# Redesigning a minibinder for a restriction enzyme domain

The target is the type I restriction enzyme R protein N-terminal domain-containing protein from Eggerthia catenaformis.

Target sequence: MINEKKDLEDIIGLSLDKLYEKDIYLIKAGENIKKPINADVLHNSERSIVHMFAYYFEELYKEKYKDHNLNIDVEYNRNLYDIKRLGEDCIIPDFIFHERGKNKNNILVIEFKTWWNSEQAEDKEKIKKLCEEKEYQYQYGASIIFGKSREEVDIKWYPFDE

Starting minibinder, 70 residues: NDDDDDEAERRLVAAILAAAARFKRRRARSGVDGRLIREAFETWREMLETIGNEEALRELEEIERALMRQ

This is the structural model for those sequences.
């Protein structure tokens, strides 16, 4: 069962490797879109990068592990069909790795930013809440800023330094 | 500059279609969660609709249909 930080670090790293190798043009497209050509397109380009990361993460998880009871969800609380909700505040994490429909096996939460829109204060507070509060208790939380290159990706793990 | 904006937009459209085509190639024996695929294509569809590129929208829809038949 995948629940050790080292295993998560390895899959995150390999997922980022694939993302930057295969989808560099998608990552860099947001840099070239002028504000305010279309704020919705810029926002959705960030979502698109997160979806590709999640696709590679799930591919690697299912390839490496035979037990597939854990799921990856992007922007989880936006889905009206999900039974499991994240609190009364309608918290919407960018990425969760968890067992759908249960309040246990909450393994990993990630919030993402890009280098052109890198404000992390709200992300860190959201991750803190999801990791610390008894009804959520995500085992691991990370704040990731995509960089212009793989080497410039910044990963901060909860608990965050003060 | 309108020309720079048009080029950035064209590069984004090309990047979307290339990424979508990689889903088709990245169908794994381990299985990929259909929800992630649907949500990615919905996001790309919204982007292309906002851009107003009807040719790219048709191409994206063909890629999605081919993937779902697998």
């Amino acid at each position: 069962m995948i629940n050790e930080k080292k295993d998560l670090e390895d899959i995150i790293g390999l997922s980022l490797d694939k993302l930057y190798e295969k989808d560099i043009y998608l990552i860099k497209a947001g840099e070239n879109i002028k504000k305010p050509i279309n704020a919705d397109v810029l926002h959705n380009s960030e979502r698109s990068i997160v979806h590709m990361f999640a696709y590679y993460f799930e591919e690697l998880y299912k390839e490496k592990y035979k037990d597939h009871n854990l799921n990856i969800d992007v922007e989880y609380n936006r889905n009206l069909y999900d039974i499991k909700r994240l609190g009364e505040d309608c918290i919407i994490p960018d990425f969760i790795f968890h067992e759908r429909g249960k309040n246990k096996n909450n393994i990993l939460v990630i919030e993402f930013k890009t280098w052109w829109n890198s404000e992390q204060a709200e992300d860190k507070e959201k991750i803190k809440k999801l990791c610390e509060e008894k009804e959520y208790q995500y085992q691991y939380g990370a704040s990731i800023i995509f960089g212009k290159s793989r080497e410039e990706v910044d990963i901060k793990w909860y608990p965050f330094d003060e | 500059n309108d020309d720079d904006d048009d080029e950035a937009e064209r590069r984004l459209v090309a990047a979307i279609l290339a990424a979508a085509a990689r889903f088709k190639r990245r169908r794994a024996r381990s299985g990929v969660d259909g929800r992630l695929i649907r949500e990615a294509f919905e996001t790309w569809r919204e982007m292309l609709e906002t851009i107003g590129n009807e040719e790219a929208l048709r191409e994206l829809e063909e890629i999605e249909r081919a993937l779902m038949r697998q």

The site is mostly helical, covering parts of the target from K22 to K62, and is bordered by strand residues I72 to V74 and loop residues Y81 and R100. The binder meets it with two helices and their connecting loop. All structures and binding effects here, however plausible, are computed rather than measured.

Each step alters the incumbent, the best design so far, and its changes carry forward only if they improve on it.

## 1. R22Y and R35D

Binder R22 packs on target K22, hydrogen-bonds to its backbone and forms a salt bridge with target D23. Binder R35 pairs with target D73 and D82. The variant is predicted to fall far short of the incumbent.

The tyrosine only grazes target K22, and the aspartate only grazes target R100. Losing both positive charges beside acidic partners probably explains the cost.

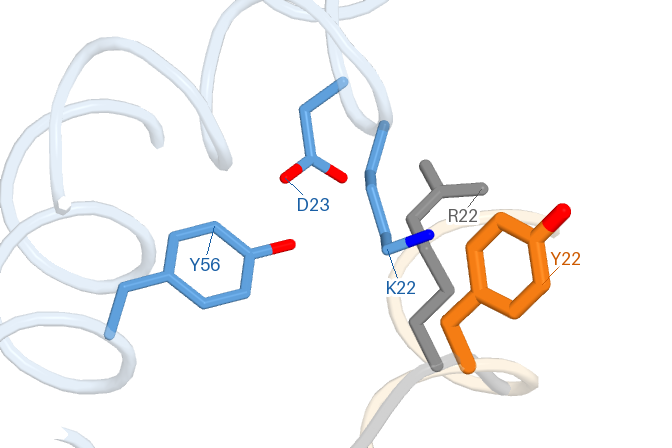
R22Y beside target K22, D23 and Y56, with the old side chain gray, the new one orange and target residues blue. Only one of the repeated predictions is pictured each time, with dashes for its possible hydrogen bonds; the discussion ignores those that don't recur across predictions.

## 2. A15I and R22F

Binder A15 rests on target Y25 and L26, while binder R22 engages target K22 and D23. With these changes, predicted affinity drops steeply.

No reliable pose emerges. Phenylalanine cannot form a salt bridge, and isoleucine may crowd position 15, but their effects cannot be separated.

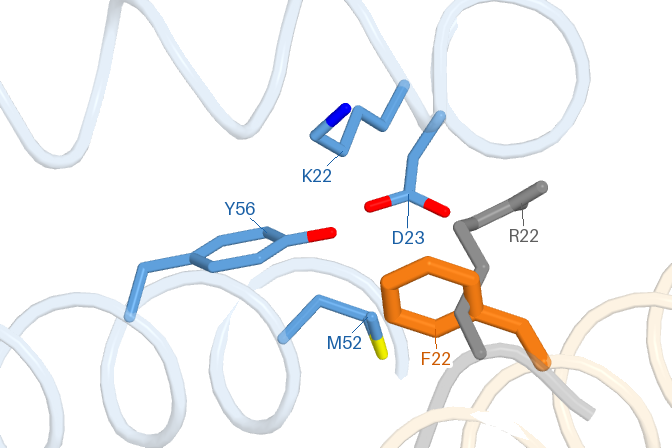
R22F with target K22, D23, M52 and Y56.

## 3. D33E and I51E

Binder D33 bonds through its backbone to target E58 and pairs with target R100, though its charge sits near E58's. Binder I51 brushes target V41. The changes are expected to weaken the complex.

Both glutamates keep the old contacts, which leaves the loss unexplained. The possible repulsion from target E58 remains.

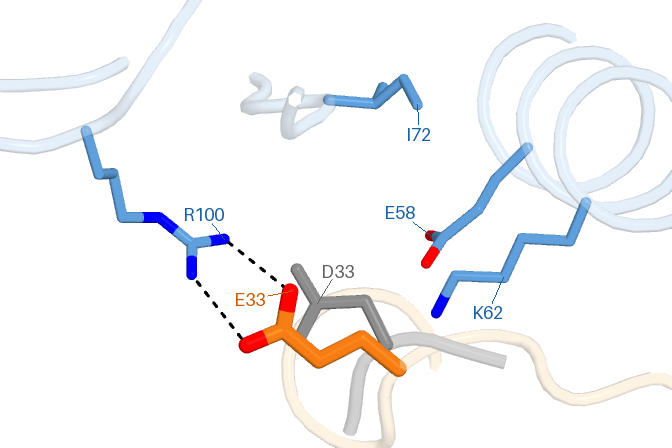
D33E with target E58, K62, I72 and R100.

## 4. A8E and A15V

Binder A8 packs on target N32, and binder A15 on target Y25 and L26. Predicted binding stays about level, so the incumbent remains.

Both replacements keep those partners. Binder E46 gains a hydrogen bond to target N44, while binder L12 leaves target A29. Position 15 apparently has room for valine.

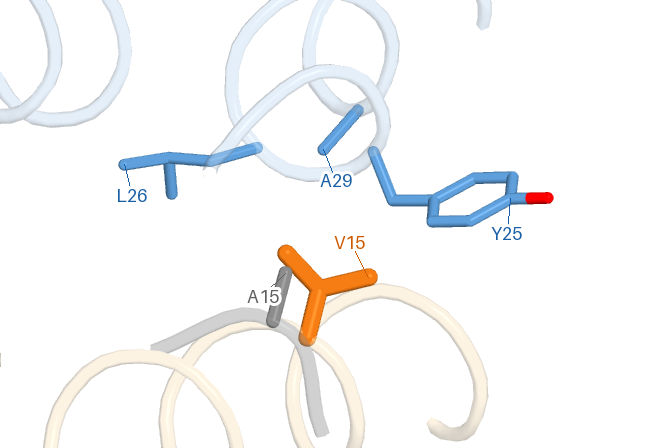
A15V with target Y25, L26 and A29.

## 5. A15L and M47L

Binder A15 lies against target Y25 and L26, and binder M47 against target N44 and S45. This variant is modelled as greatly underperforming the incumbent.

Binder L15 keeps its partners, L47 trades target S45 for V41, and binder R22 stops packing on target K22. Leucine may be too large at 15, or fit less well than flexible methionine at 47.

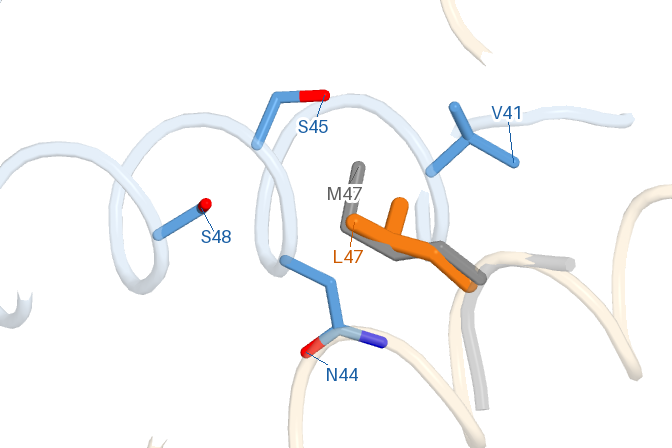
M47L with target V41, N44, S45 and S48.

## 6. R35K and A40K

Binder R35 pairs with target D73 and D82, and binder A40 sits against target H51. Where both become lysine, predicted affinity plunges.

The binder has no dependable pose. Lysine preserves the charge at 35 but lacks arginine's broad hydrogen-bonding head, and at 40 it may simply not fit.

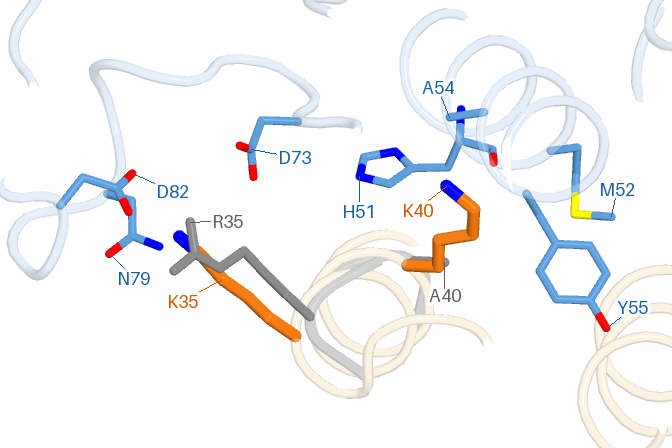
R35K and A40K overlaid on the earlier pose, with target H51, Y55, D73 and D82.

## 7. R26F and E39N

Binder R26 packs on target Y55, while binder E39 skims target H51 and V74. These changes are expected to loosen the complex.

Binder F26 packs on target Y55 and E59, N39 on target H51, and binder L36 also reaches Y55. The added packing does not explain the decline, though losing a positive charge near target E59 might.

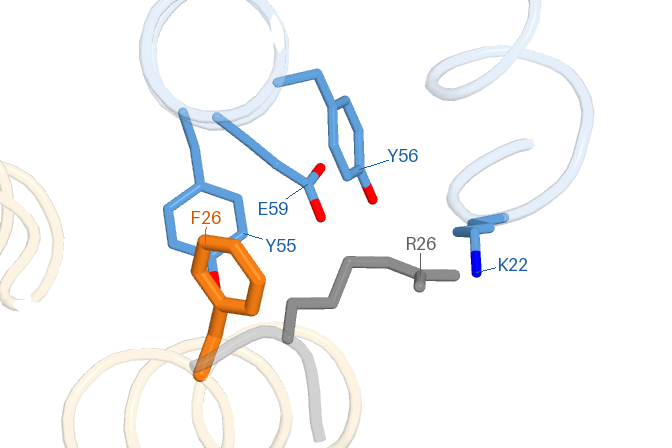
R26F with target K22, Y55, Y56 and E59.

## 8. A19E and A40S

Binder A19 touches target M52, and binder A40 touches target H51. The predicted direction for binding is downward.

Binder E19 still packs on M52 but brings negative charge near target D23, a likely penalty. Binder S40 scarcely reaches H51, and binder T43 loses its hold on target R47.

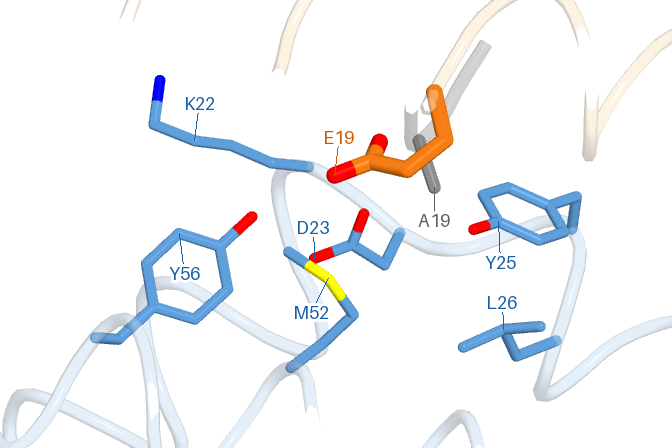
A19E with target D23, L26 and M52.

## 9. R26Q and E39D

Binder R26 leans on target Y55, and binder E39 lightly touches target H51 and V74. The variant is predicted to underperform the incumbent.

Binder Q26 keeps Y55 and D39 packs on H51, so the contacts reveal no clear cause. As in step 7, position 26 loses its charge and position 39 shortens; either could matter.

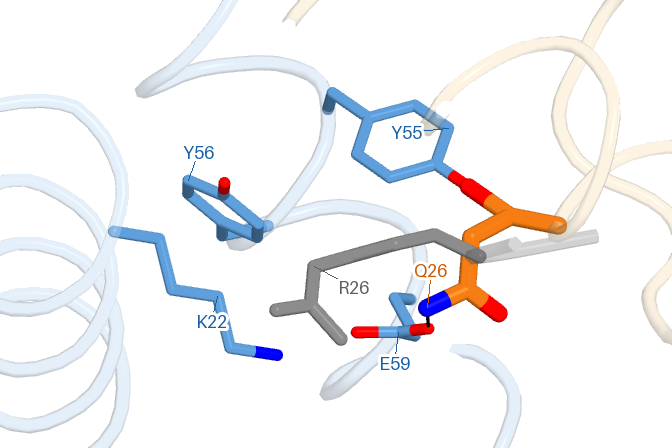
R26Q with target K22, Y55, Y56 and E59.

## 10. D5W and S30Q

Binder D5 packs on target I37, and binder S30 grazes target E59, K62 and H68. Predicted affinity is roughly preserved, and the incumbent stays.

The tryptophan packs on target I33 and N38 instead, while the glutamine has no lasting partner. These peripheral positions seem tolerant.

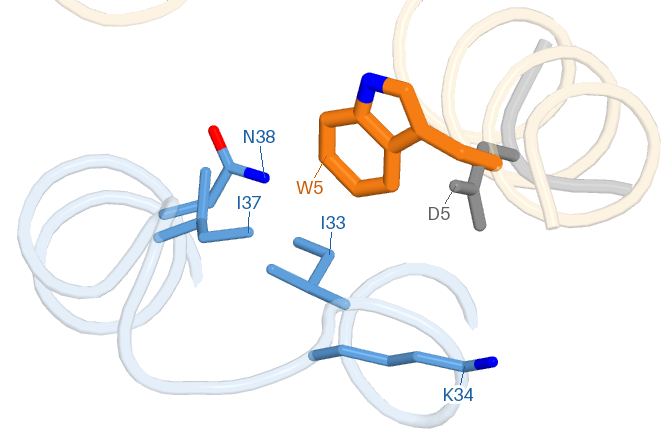
D5W with target I33, K34, I37 and N38.

## 11. L36F and M47R

Binder L36 nestles among target A54, E58 and I72, and binder M47 lies on target N44 and S45. The changes are expected to weaken the complex severely.

No convincing pose is found. A ring may overfill the space at 36, and arginine may bring an ill-suited charge to 47.

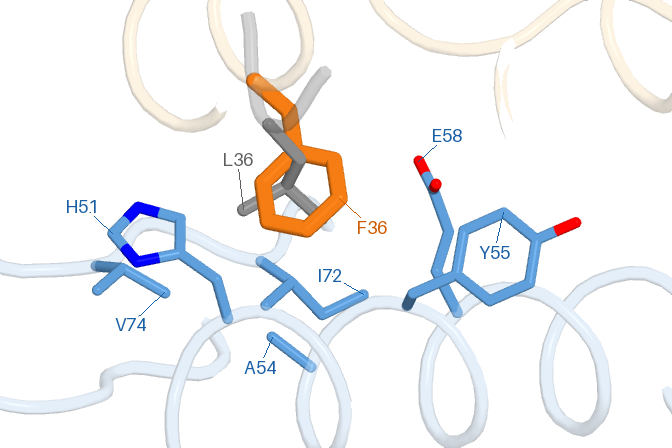
L36F with target A54, E58 and I72.

## 12. L12D and A28H

Binder L12 packs on target A29, whereas binder A28 has no consistent target contact. Predicted binding heads sharply downward.

The pose becomes uncertain. L12D is the likelier cause, since it puts a charge where a nonpolar contact was.

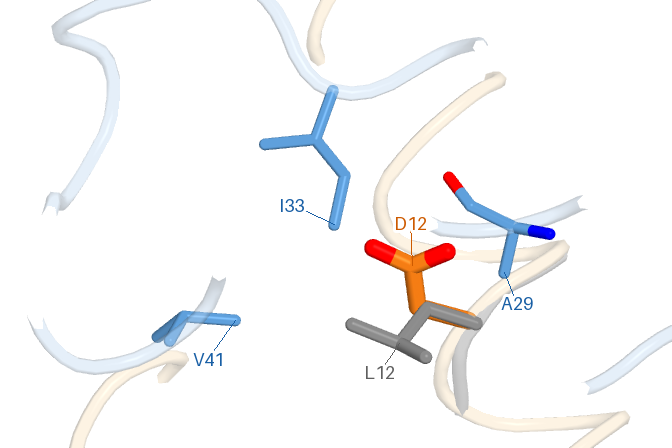
L12D overlaid on the earlier pose, with target A29, I33 and V41.

## 13. R27T and L36Y

Binder R27 has no regular partner on the target, while binder L36 packs on target A54, E58 and I72. The variant is modelled as trailing the incumbent badly.

Threonine makes no steady contact either. The tyrosine lies on target H51, V74 and E75, and the whole binder shifts. Together with step 11, this suggests leucine's niche cannot hold an aromatic ring.

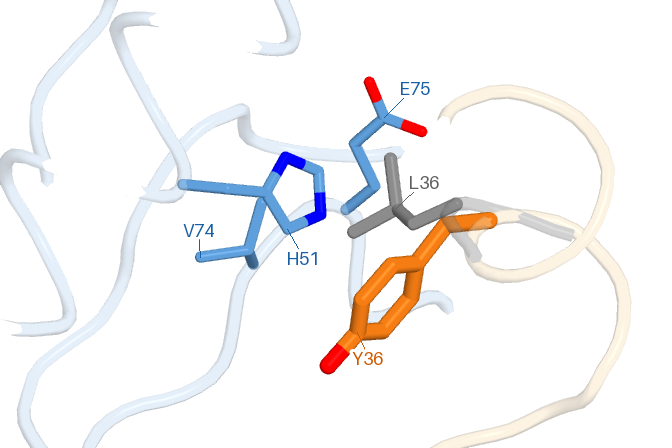
L36Y with target H51, V74 and E75, the old binder overlaid on the new pose.

## 14. A19I and T50S

Binder A19 packs on target M52, and binder T50 on target V41. With these changes, predicted affinity climbs, and the variant becomes the incumbent.

Binder I19 spans target D23, L26 and M52, while S50 barely reaches V41. Binder E39 gains a hydrogen bond to target H51, although binder T43 loses one to target R47. Isoleucine plausibly fills spare room without the charge that glutamate brought in step 8, but neither change is tested alone.

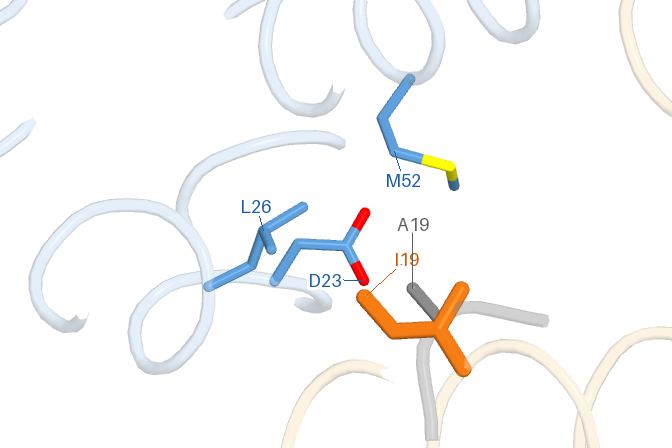
A19I with target D23, L26 and M52.

## 15. A40T and M47K

Binder A40 contacts target H51, and binder M47 contacts target N44 and S45. The changes are expected to weaken the new incumbent's complex greatly.

Binder T40 stays on H51, and K47 packs on N44 and hydrogen-bonds to S45. However, binder E39 loses its bond to H51, and binder L36 leaves target E58. Extra bulk at 40 or charge at 47 may unsettle the second helix.

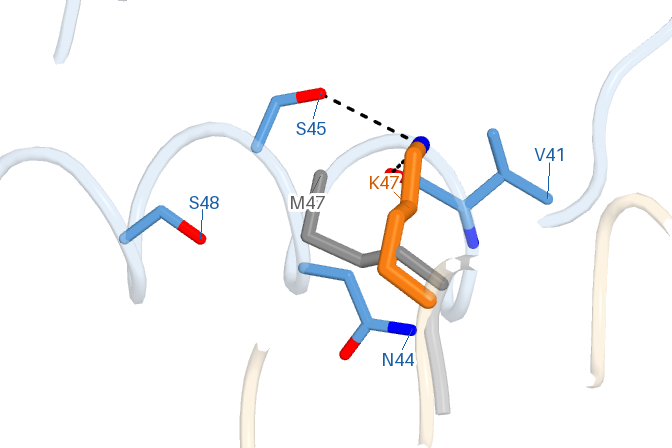
M47K with target V41, N44, S45 and S48.

## 16. R29E and A40D

Binder R29 packs and forms a salt bridge with target E59, while binder A40 rests on target H51. Predicted binding falls a long way.

The binder adopts a different pose. Its E29 has no stable partner, and its D40 pairs with target R47 but lies near acidic target E75. Charge reversal at 29 and a carboxylate in alanine's close quarters could each dislodge it.

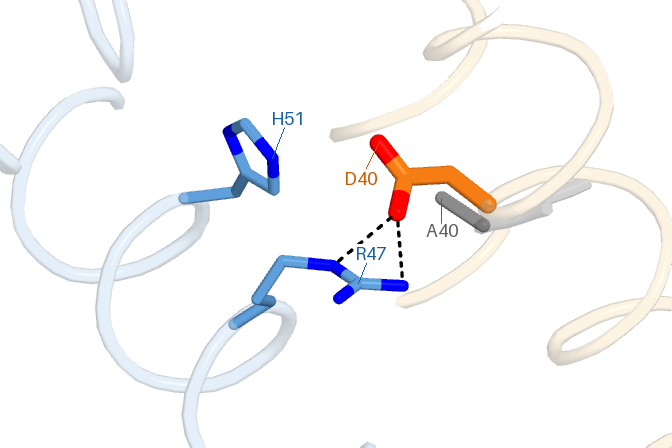
A40D with target R47 and H51, the old binder overlaid on the new pose.

## 17. D2S and L12N

Binder D2 just touches target K35, and binder L12 packs on target A29. The variant is predicted to perform far below the incumbent.

The serine loses contact. The asparagine stays on A29, but farther away binder E39 leaves target H51 and binder W44 stops packing on target M52. As in step 12, a polar residue seems a poor substitute for this leucine.

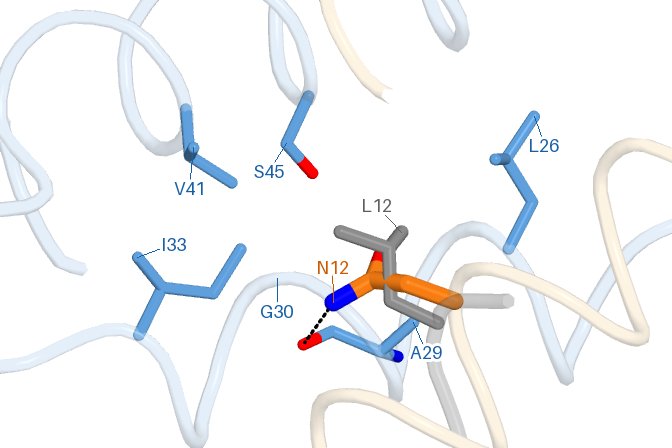
L12N with target L26, A29, I33 and V41.

## 18. F23I and D33S

Binder F23 packs on target M52 and Y55. Binder D33 pairs with target R100 and bonds through its backbone to the like-charged target E58. Predicted affinity rises, and this variant takes over as incumbent.

Binder I23 keeps both partners. Binder S33 gives up the salt bridge but keeps the backbone bond and adds a side-chain hydrogen bond to E58. Replacing repulsion with a bond probably helps, consistent with step 3, where the charge remained. F23I may also contribute.

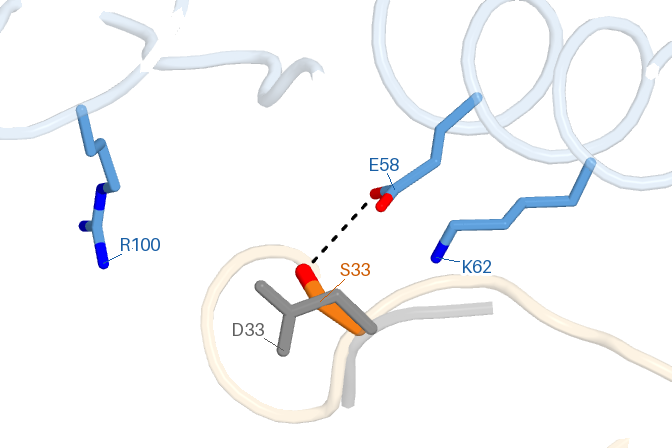
D33S with target E58, K62 and R100.

## 19. R22M and S50T

Binder R22 now packs on target K22, pairs with D23 and hydrogen-bonds to Y56. Binder S50 skims target D40 and V41. The changes are expected to weaken the complex substantially.

Methionine only brushes target M52 and Y56, while threonine packs on V41 again. Since the starting design accommodates T50, the lost arginine is the likelier cause, echoing steps 1 and 2.

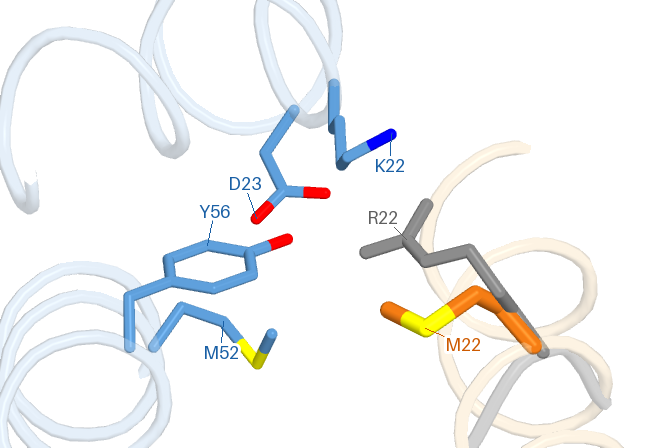
R22M with target K22, D23, M52 and Y56.

## What the predictions favor

The best design comes from step 18 and carries A19I, F23I, D33S and T50S. It is predicted to bind far better than the start, with a confidently modelled interface.

Final sequence: NDDDDDEAERRLVAAILAIAARIKRRRARSGVSGRLIREAFETWREMLESIGNEEALRELEEIERALMRQ

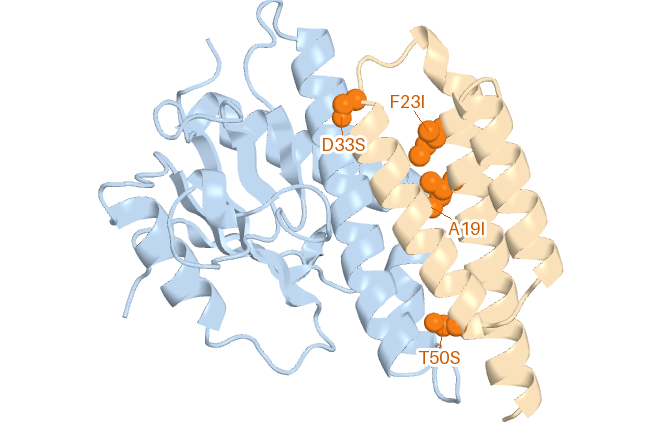
The final complex, with the target pale blue, the binder pale orange and the changed side chains as orange spheres.

Because changes come in pairs, each preference is an inference. Along the binder's first helix, the predictions favor nonpolar packing: leucine at 12 against target A29 and I33, alanine or valine at 15 against target Y25, and isoleucines at 19 and 23 around target M52.

On the second helix, they favor binder L36 among target A54, E58 and I72, a small A40 against target H51, and M47 along target N44 and S45. Binder W44, never varied, hydrogen-bonds to target S48 and packs on M52.

Near the target's acidic residues, they favor binder arginines: R22 for D23, R35 for D73 and, less certainly, R26 for E59. A neutral serine at binder position 33 suits target E58.

The binder changes to avoid are losing those arginines, adding acids near target D23 or E58, polar residues at 12, aromatic rings at 36, anything larger than alanine at 40, and branched or positively charged replacements at 47.